# Fitting a helical minibinder to a HigA antidote protein

This site on a HigA-family addiction module antidote protein from Burkholderiales poses a problem of mixed chemistry. Arginines lie close to acidic residues, and beside them a loop presents histidine, valine and proline. A binder has to accommodate both kinds of charge and a partly nonpolar patch within a small area.

Target sequence: MFKNGMRPIHPGEILVEDYIKPMGVSVRAVSLALHVPYSRLSEITKGERGVSADTALRLERYFGSEAQGWLNLQSAYDLRIAEMSAGKAIAKAIKPLASTT

Starting binder, 70 residues: GKYTDEEIEEILGPEGFEDFQYYRKKAKSAEEAAEIAKNLAVELAEAQGDADNPDIILDYYLDFLEQQQQ

Predicted starting complex, target first:
Amino acid sequence: MFKNGMRPIHPGEILVEDYIKPMGVSVRAVSLALHVPYSRLSEITKGERGVSADTALRLERYFGSEAQGWLNLQSAYDLRIAEMSAGKAIAKAIKPLASTT
Amino acid sequence: GKYTDEEIEEILGPEGFEDFQYYRKKAKSAEEAAEIAKNLAVELAEAQGDADNPDIILDYYLDFLEQQQQ
């Protein structure tokens, strides 16, 4: 397992490492407590599915962590993925407005 | 199809509807969608304490799949 800051960190990794593991709960127990399908939580913890606003609100209620924080983590992950896949092409195709002097 | 998205949302509730929509986009074949629908129906029943009629969820996915096969 790598904690290198150069790789994108999915919010599901934070959920597992900072909440599920330290509290000794199972993914199934969390899904029951949140009233969501097991597959939603399982896929999030595997990095296969993002944290939606609905999930973020449920996590806030259950764990006490702010829903906005979960959405910020998701947005940061999505941005990093987009930078890695399309960043060079975007920079090549689009000139900053302030640079047209 | 047999059910509108609004009818399904009313049956599943907002939280069940989110997962319904998520998995509808992921299914790549009739067989995959049927398996997903079956698992979702069971999981919603478990998580929501007697989810409203897992058989309706399965029926809807099967009807949806038939329309995509046309």
């Amino acid at each position: 397992m790598f904690k290198n800051g150069m790789r994108p960190i999915h919010p599901g990794e934070i959920l597992v490492e900072d909440y599920i593991k330290p509290m000794g709960v199972s993914v199934r127990a969390v899904s029951l407590a949140l009233h969501v399908p097991y597959s939603r939580l399982s896929e999030i913890t595997k990095g296969e599915r993002g944290v939606s606003a609905d999930t973020a609100l449920r996590l806030e209620r259950y764990f006490g962590s702010e829903a906005q924080g979960w959405l910020n983590l998701q947005s940061a992950y999505d941005l990093r993925i987009a930078e890695m896949s399309a960043g060079k092409a975007i920079a090549k195709a689009i000139k900053p407005l302030a640079s047209t002097t | 199809g047999k059910y509108t998205d609004e009818e399904i949302e009313e049956i599943l509730g907002p939280e069940g509807f989110e997962d319904f929509q998520y998995y509808r986009k992921k299914a790549k074949s009739a067989e995959e969608a049927a398996e997903i629908a079956k698992n979702l129906a069971v999981e919603l029943a478990e998580a929501q304490g007697d989810a409203d009629n897992p058989d309706i969820i399965l029926d809807y996915y099967l009807d949806f799949l038939e329309q995509q096969q046309q």

All structures here, and all judgments of whether a mutation strengthens, weakens or preserves binding, are computed rather than measured.

The binder's second helix faces target Arg40, Arg49 and Arg58, while its third lies along the target stretch from His35 to Ser39. Each step makes one mutation in the baseline, the best design so far. Both chains have a Glu43, so its owner is always specified.

## Where the second and third helices meet the target

Step 1 puts alanine in place of binder Glu43, and the result is a far poorer predicted binder. From the third helix, the glutamate rests against target Pro37, Tyr38 and Ser39, hydrogen bonding to the backbone of the latter two and to the serine side chain. Alanine cannot supply these bonds, which may be why the variant has no reliable docked position.

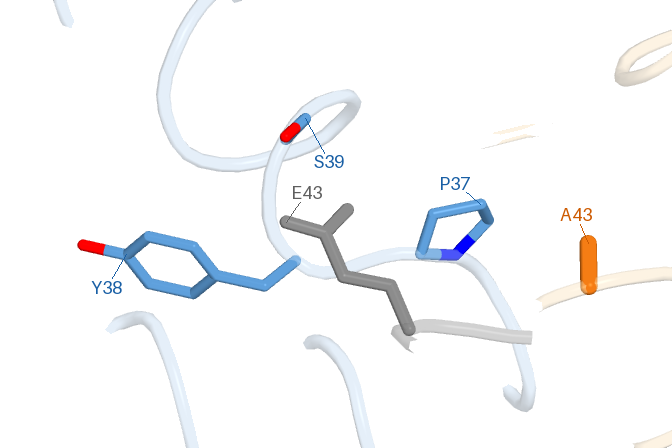
Alanine (orange) in place of binder Glu43 (gray), overlaid on the baseline pose, with target Pro37, Tyr38 and Ser39 in blue. Each close-up shows one of several predicted models, with close polar atoms joined by dashes; some don't hold up in repeat predictions, and the text doesn't count them.

In step 2, tryptophan in place of Asp19 makes a much poorer predicted binder. This second-helix aspartate forms salt bridges with target Arg40 and Arg49 and touches Pro37. With tryptophan, the arrangement of the complex becomes uncertain. The missing negative charge is a likely cause, and the bulky ring may add crowding.

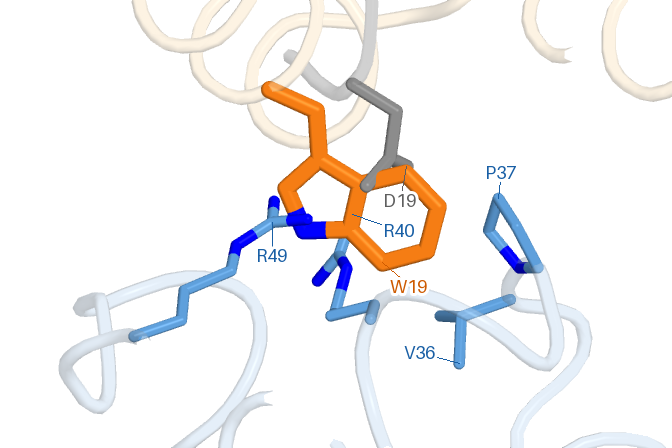
Tryptophan in place of Asp19, overlaid on the baseline pose, with target Pro37, Arg40 and Arg49.

With glutamine in place of Tyr22, step 3 gives a far poorer predicted binder. The tyrosine, a helical turn beyond Asp19, lies against target Arg49, whereas the glutamine variant cannot be placed with confidence. Aromatic rings offer arginine a broad, electron-rich face, which a flexible amide probably cannot replace.

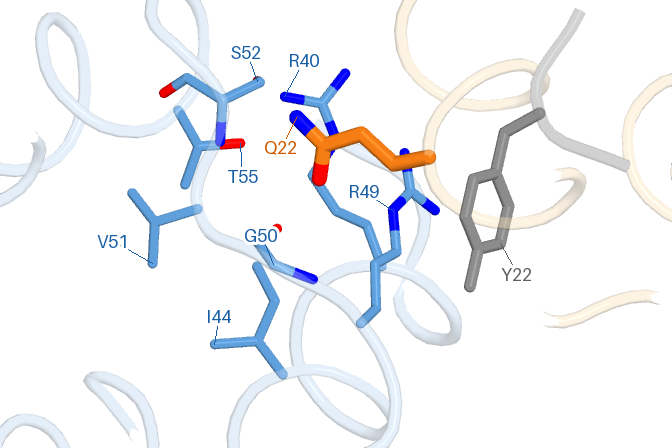
Glutamine in place of Tyr22, overlaid on the baseline pose, with target residues including Arg40, Arg49 and Ser52.

Histidine in place of Glu18, in step 4, yields a much poorer predicted binder. The second-helix glutamate pairs with target Arg40 and Arg49 and hydrogen bonds to Ser52, although it also sits near the like charge of Asp54. Histidine leaves no dependable binding mode, suggesting that those attractions outweigh any relief from repulsion.

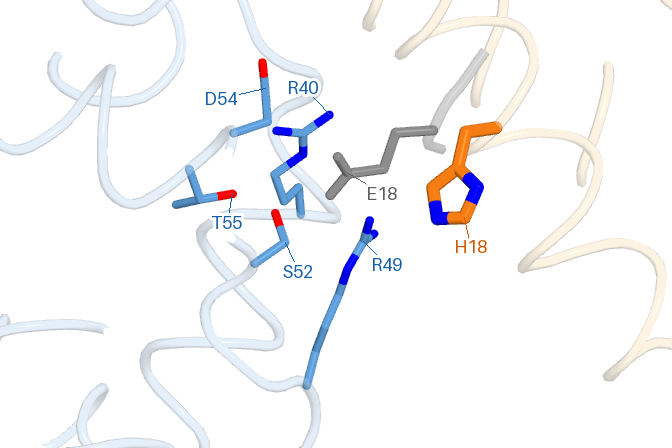
Histidine in place of Glu18, with target Arg40, Arg49, Ser52 and Asp54.

Step 5 sets serine in place of Glu15 and produces a far better predicted binder. The glutamate, early in the second helix, leans on target Arg58 and forms a salt bridge with it. Serine keeps this position's backbone hydrogen bond to target Arg40 and adds hydrogen bonds to Arg40, Asp54 and Arg58. Binder Tyr22 also gains a bond to the backbone of target Glu48.

A hydroxyl can both donate and accept hydrogen bonds, so it plausibly suits this cluster of opposite charges better than a carboxylate does. Ser15 is carried forward in the new baseline.

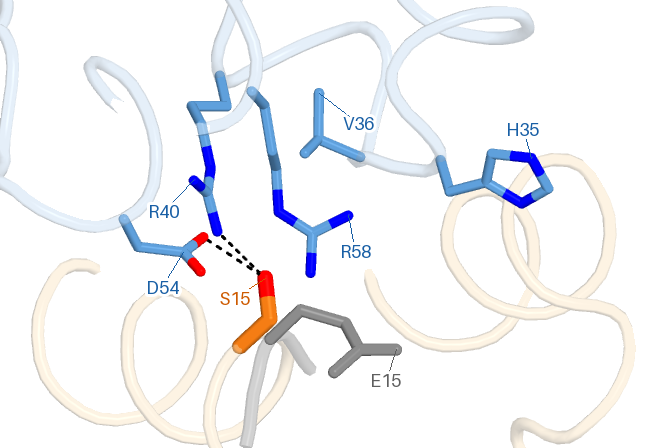
Serine in place of Glu15, with target Arg40, Asp54 and Arg58.

## Around target Glu43 and Arg49

Lysine in place of Ile36 makes the step 6 variant a far poorer predicted binder. This third-helix isoleucine has no lasting contact with the target, yet with lysine the complex is no longer confidently modelled. The contacts do not explain the loss; one possibility is that a charge disrupts the binder's own hydrophobic packing.

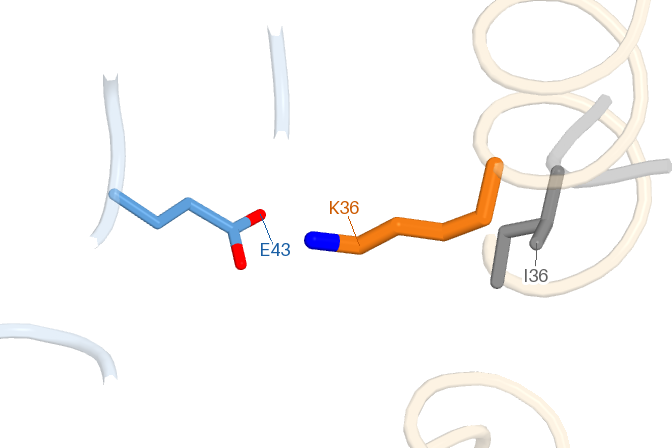
Lysine in place of Ile36, with target Glu43.

Step 7, alanine in place of Tyr22, gives a much poorer predicted binder. The hydrogen bond to the target Glu48 backbone disappears, and the methyl group only grazes Arg49. Elsewhere, binder Gln48 loses its contact with target His35, while binder Lys26 gains a salt bridge to target Glu43. That new pairing apparently cannot make up for the ring.

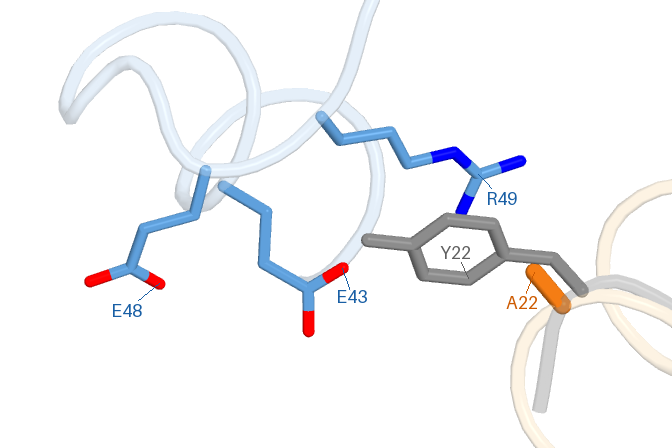
Alanine in place of Tyr22, with target Glu43, Glu48 and Arg49.

In step 8, glutamine in place of Tyr23 results in a far poorer predicted binder. This second-helix tyrosine both rests on target Glu43 and hydrogen bonds to it. Glutamine still bonds to that residue and also to target Ser39, but the packing is gone. Hydrogen bonding alone seems insufficient here.

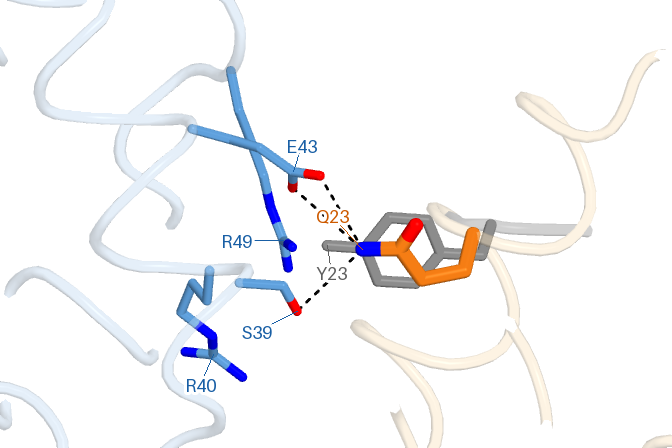
Glutamine in place of Tyr23, with target Ser39, Arg40, Glu43 and Arg49.

Phenylalanine in place of Tyr23, in step 9, makes a poorer predicted binder, though the drop is less severe. Without the hydroxyl, the ring holds no steady contact with the target. Binder Lys26 pairs with target Glu43, and binder Gln48 loses its packing and hydrogen bond with target His35. Together, these two mutations suggest that both ring and hydroxyl contribute, although the contacts leave unclear why phenylalanine costs less.

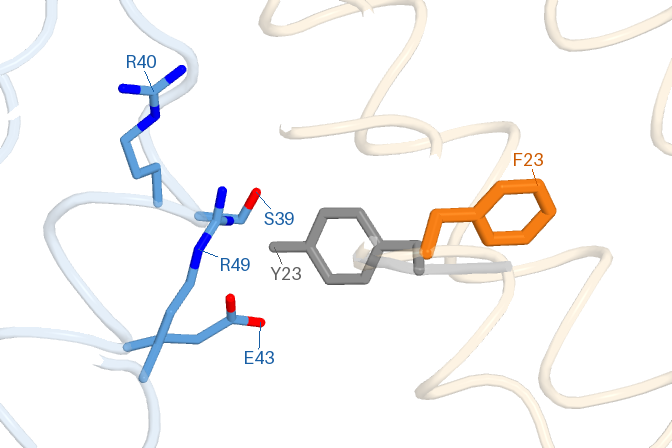
Phenylalanine in place of Tyr23, with target Ser39, Arg40, Glu43 and Arg49.

Step 10 tries serine in place of Tyr22, and the design is a far poorer predicted binder. Tyrosine covers target Arg49 and reaches the Glu48 backbone, but serine merely brushes target Glu43 and Arg49. Binder Tyr23 gains a hydrogen bond to target Ser39, while binder Gln48 comes away from target His35. A hydroxyl on so short a side chain probably lacks the necessary reach and surface.

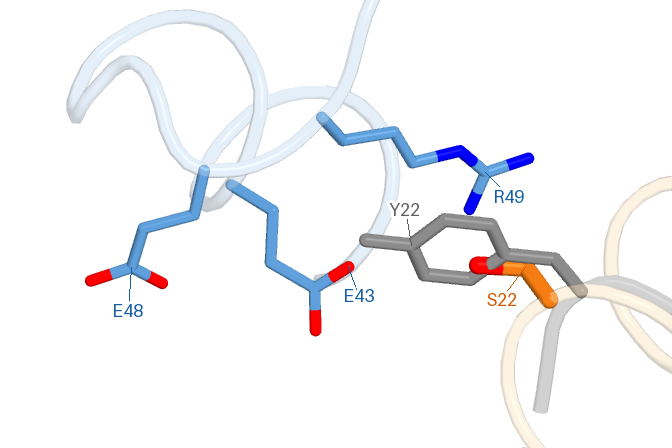
Serine in place of Tyr22, with target Glu43, Glu48 and Arg49.

## The polar groups around target Ser39 and Arg40

With asparagine in place of binder Glu43, step 11 yields a much poorer predicted binder. The glutamate's fit against target Pro37, Tyr38 and Ser39 gives way to an uncertain pose. Backbone NH groups at the start of a helix, where Tyr38 and Ser39 lie, generally welcome a carboxylate. Asparagine and alanine are both shorter and neutral, so reach, charge or both probably matter.

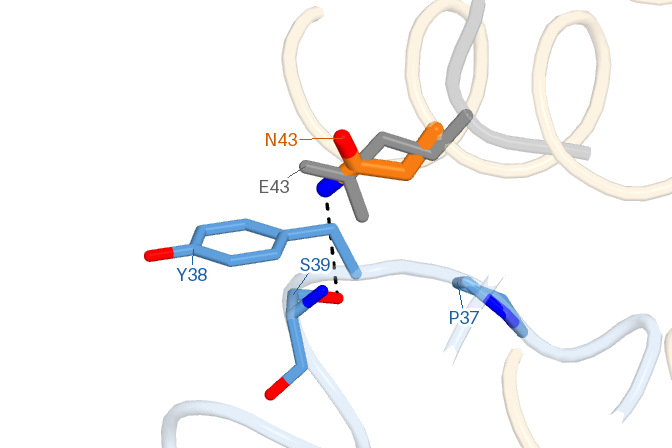
Asparagine in place of binder Glu43, with target Pro37, Tyr38 and Ser39.

Histidine in place of Ser15 leaves the step 12 design a far poorer predicted binder. Serine's hydrogen bonds to target Arg40, Asp54 and Arg58 are replaced by glancing contact with the arginines. Binder Tyr22 loses its bond to target Glu48 and binder Gln48 its contact with target His35, although binder Tyr23 gains a bond to target Ser39. The ring may be too large to sit where the hydroxyl does.

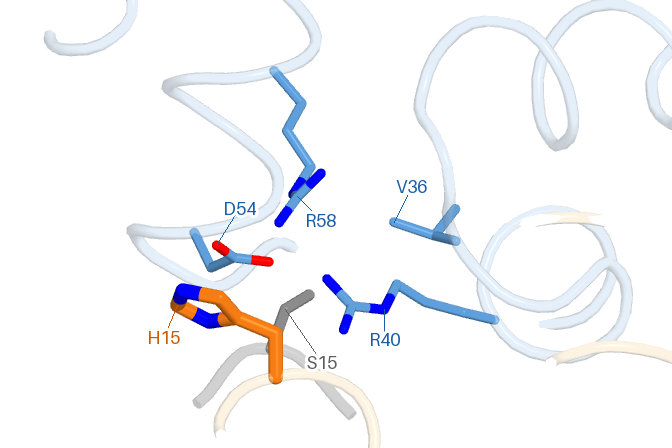
Histidine in place of Ser15, with target Arg40, Asp54 and Arg58.

## The second helix and positions outside the contact surface

Step 13 puts isoleucine in place of Asp52 and gives a better predicted binder. Neither residue at this binder loop position makes a sustained target contact. Binder Tyr22 even loses its bond to the target Glu48 backbone, and binder Gln48 its hydrogen bond and packing with target His35. The contacts therefore do not explain the gain, which might reflect loop shape or overall charge. Ile52 joins Ser15 in the baseline.

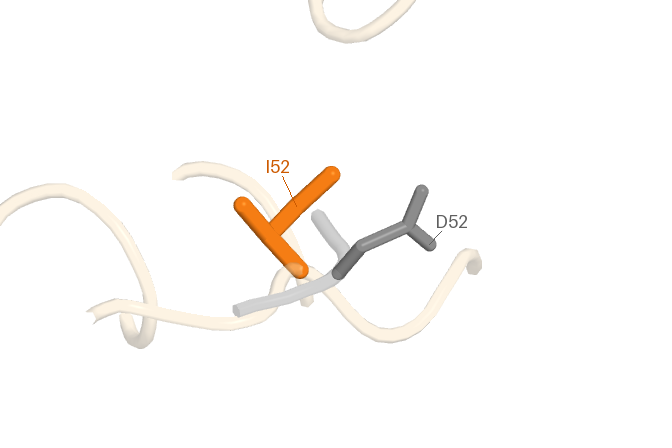
Isoleucine in place of Asp52, with no target residue near enough to draw.

In step 14, aspartate in place of Ser15 makes a much poorer predicted binder. In this baseline, serine hydrogen bonds to target Arg40 and Asp54; aspartate trades those bonds for packing and a salt bridge with Arg58. Binder Asp19 settles against target Arg40, but the backbone of binder Ala47 loses its bond to target His35. Both acids tried here pair with Arg58 and fall well behind serine, perhaps because target Asp54 disfavors a negative neighbor.

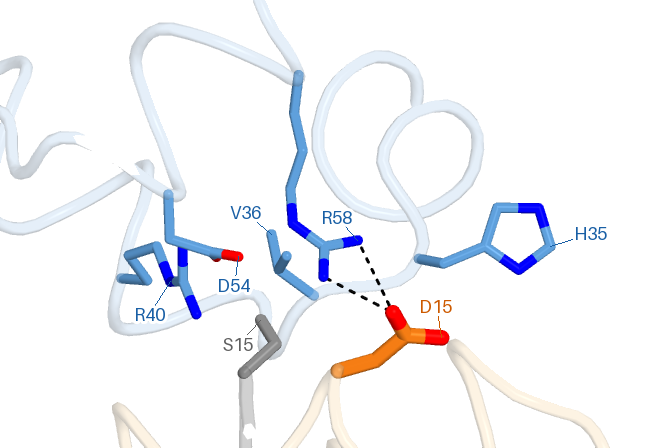
Aspartate in place of Ser15, with target Arg40, Asp54 and Arg58.

Aspartate in place of Tyr22, in step 15, produces a far poorer predicted binder. The ring that lay against target Arg49 is gone, and no trustworthy pose emerges. Although an acid could in principle pair with arginine, this result joins those for glutamine, alanine and serine in pointing to a need for a large, flat side chain.

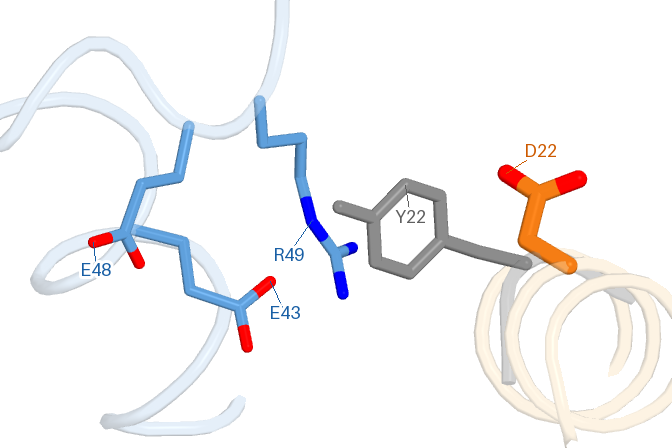
Aspartate in place of Tyr22, with target Glu43, Glu48 and Arg49.

With proline in place of Ala30, the step 16 design is a comparable predicted binder. Neither residue has a persistent contact with the target. Proline usually disrupts helices but is often accepted near their beginning, which may explain its tolerance this early in the third helix. The baseline keeps alanine.

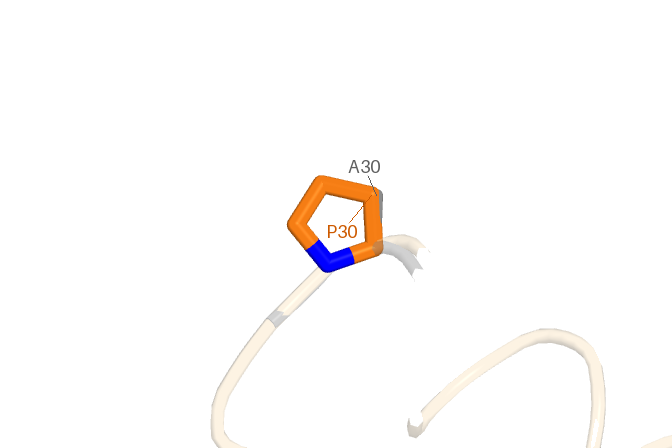
Proline in place of Ala30, with no target residue near enough to draw.

Step 17 sets alanine in place of Asp19, giving a far poorer predicted binder. Aspartate touches target Pro37 and bridges Arg40 and Arg49, whereas the alanine variant cannot be docked reliably. Since both a small and a large neutral residue fare badly, loss of the carboxylate is a likelier explanation than crowding alone.

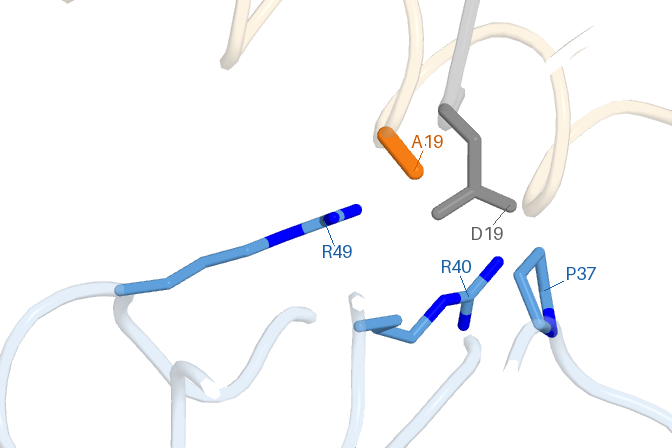
Alanine in place of Asp19, overlaid on the baseline pose, with target Pro37, Arg40 and Arg49.

## The interface as a whole

The best design carries serine in place of Glu15 and isoleucine in place of Asp52, and it is a far better predicted binder than the start, with a confidently modelled interface.

Final sequence: GKYTDEEIEEILGPSGFEDFQYYRKKAKSAEEAAEIAKNLAVELAEAQGDAINPDIILDYYLDFLEQQQQ

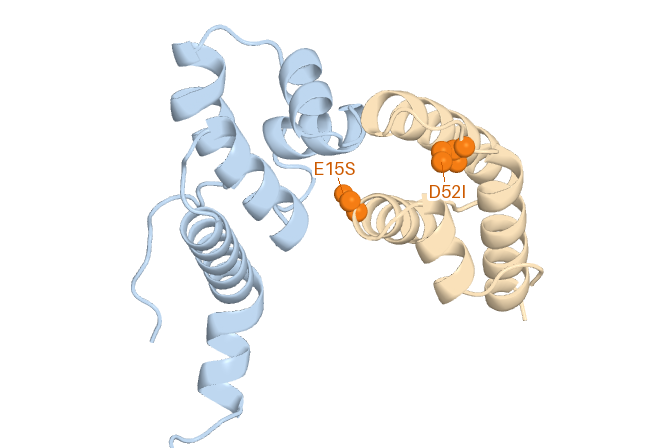
The final complex, with the target pale blue, the binder pale orange, and binder Ser15 and Ile52 as orange spheres.

On the binder's second helix, the predictions favor acids at positions 18 and 19 to meet target Arg40 and Arg49, but a small, neutral hydroxyl at position 15, beside target Arg40 and Asp54. They favor tyrosine at position 22 to lie against target Arg49, and at position 23 to offer target Glu43 both a ring and a hydroxyl.

On the third helix, they favor glutamate at position 43, reaching target Ser39 and its backbone. Binder Leu40 and Leu44 cover target Pro37, binder Glu46 pairs with target Arg28, and binder Ala47 meets target His35 and Val36, though no step tests these positions. Away from the contacts, isoleucine is preferred to lysine at 36 and to aspartate at 52, while position 30 accepts alanine or proline.

The predictions argue against neutralizing the acids at 18, 19 and 43, shrinking either interface tyrosine, or placing an acid or a histidine at 15. Near this target's arginines, they favor choosing each side chain for its whole neighborhood, since an added salt bridge can accompany weaker predicted binding.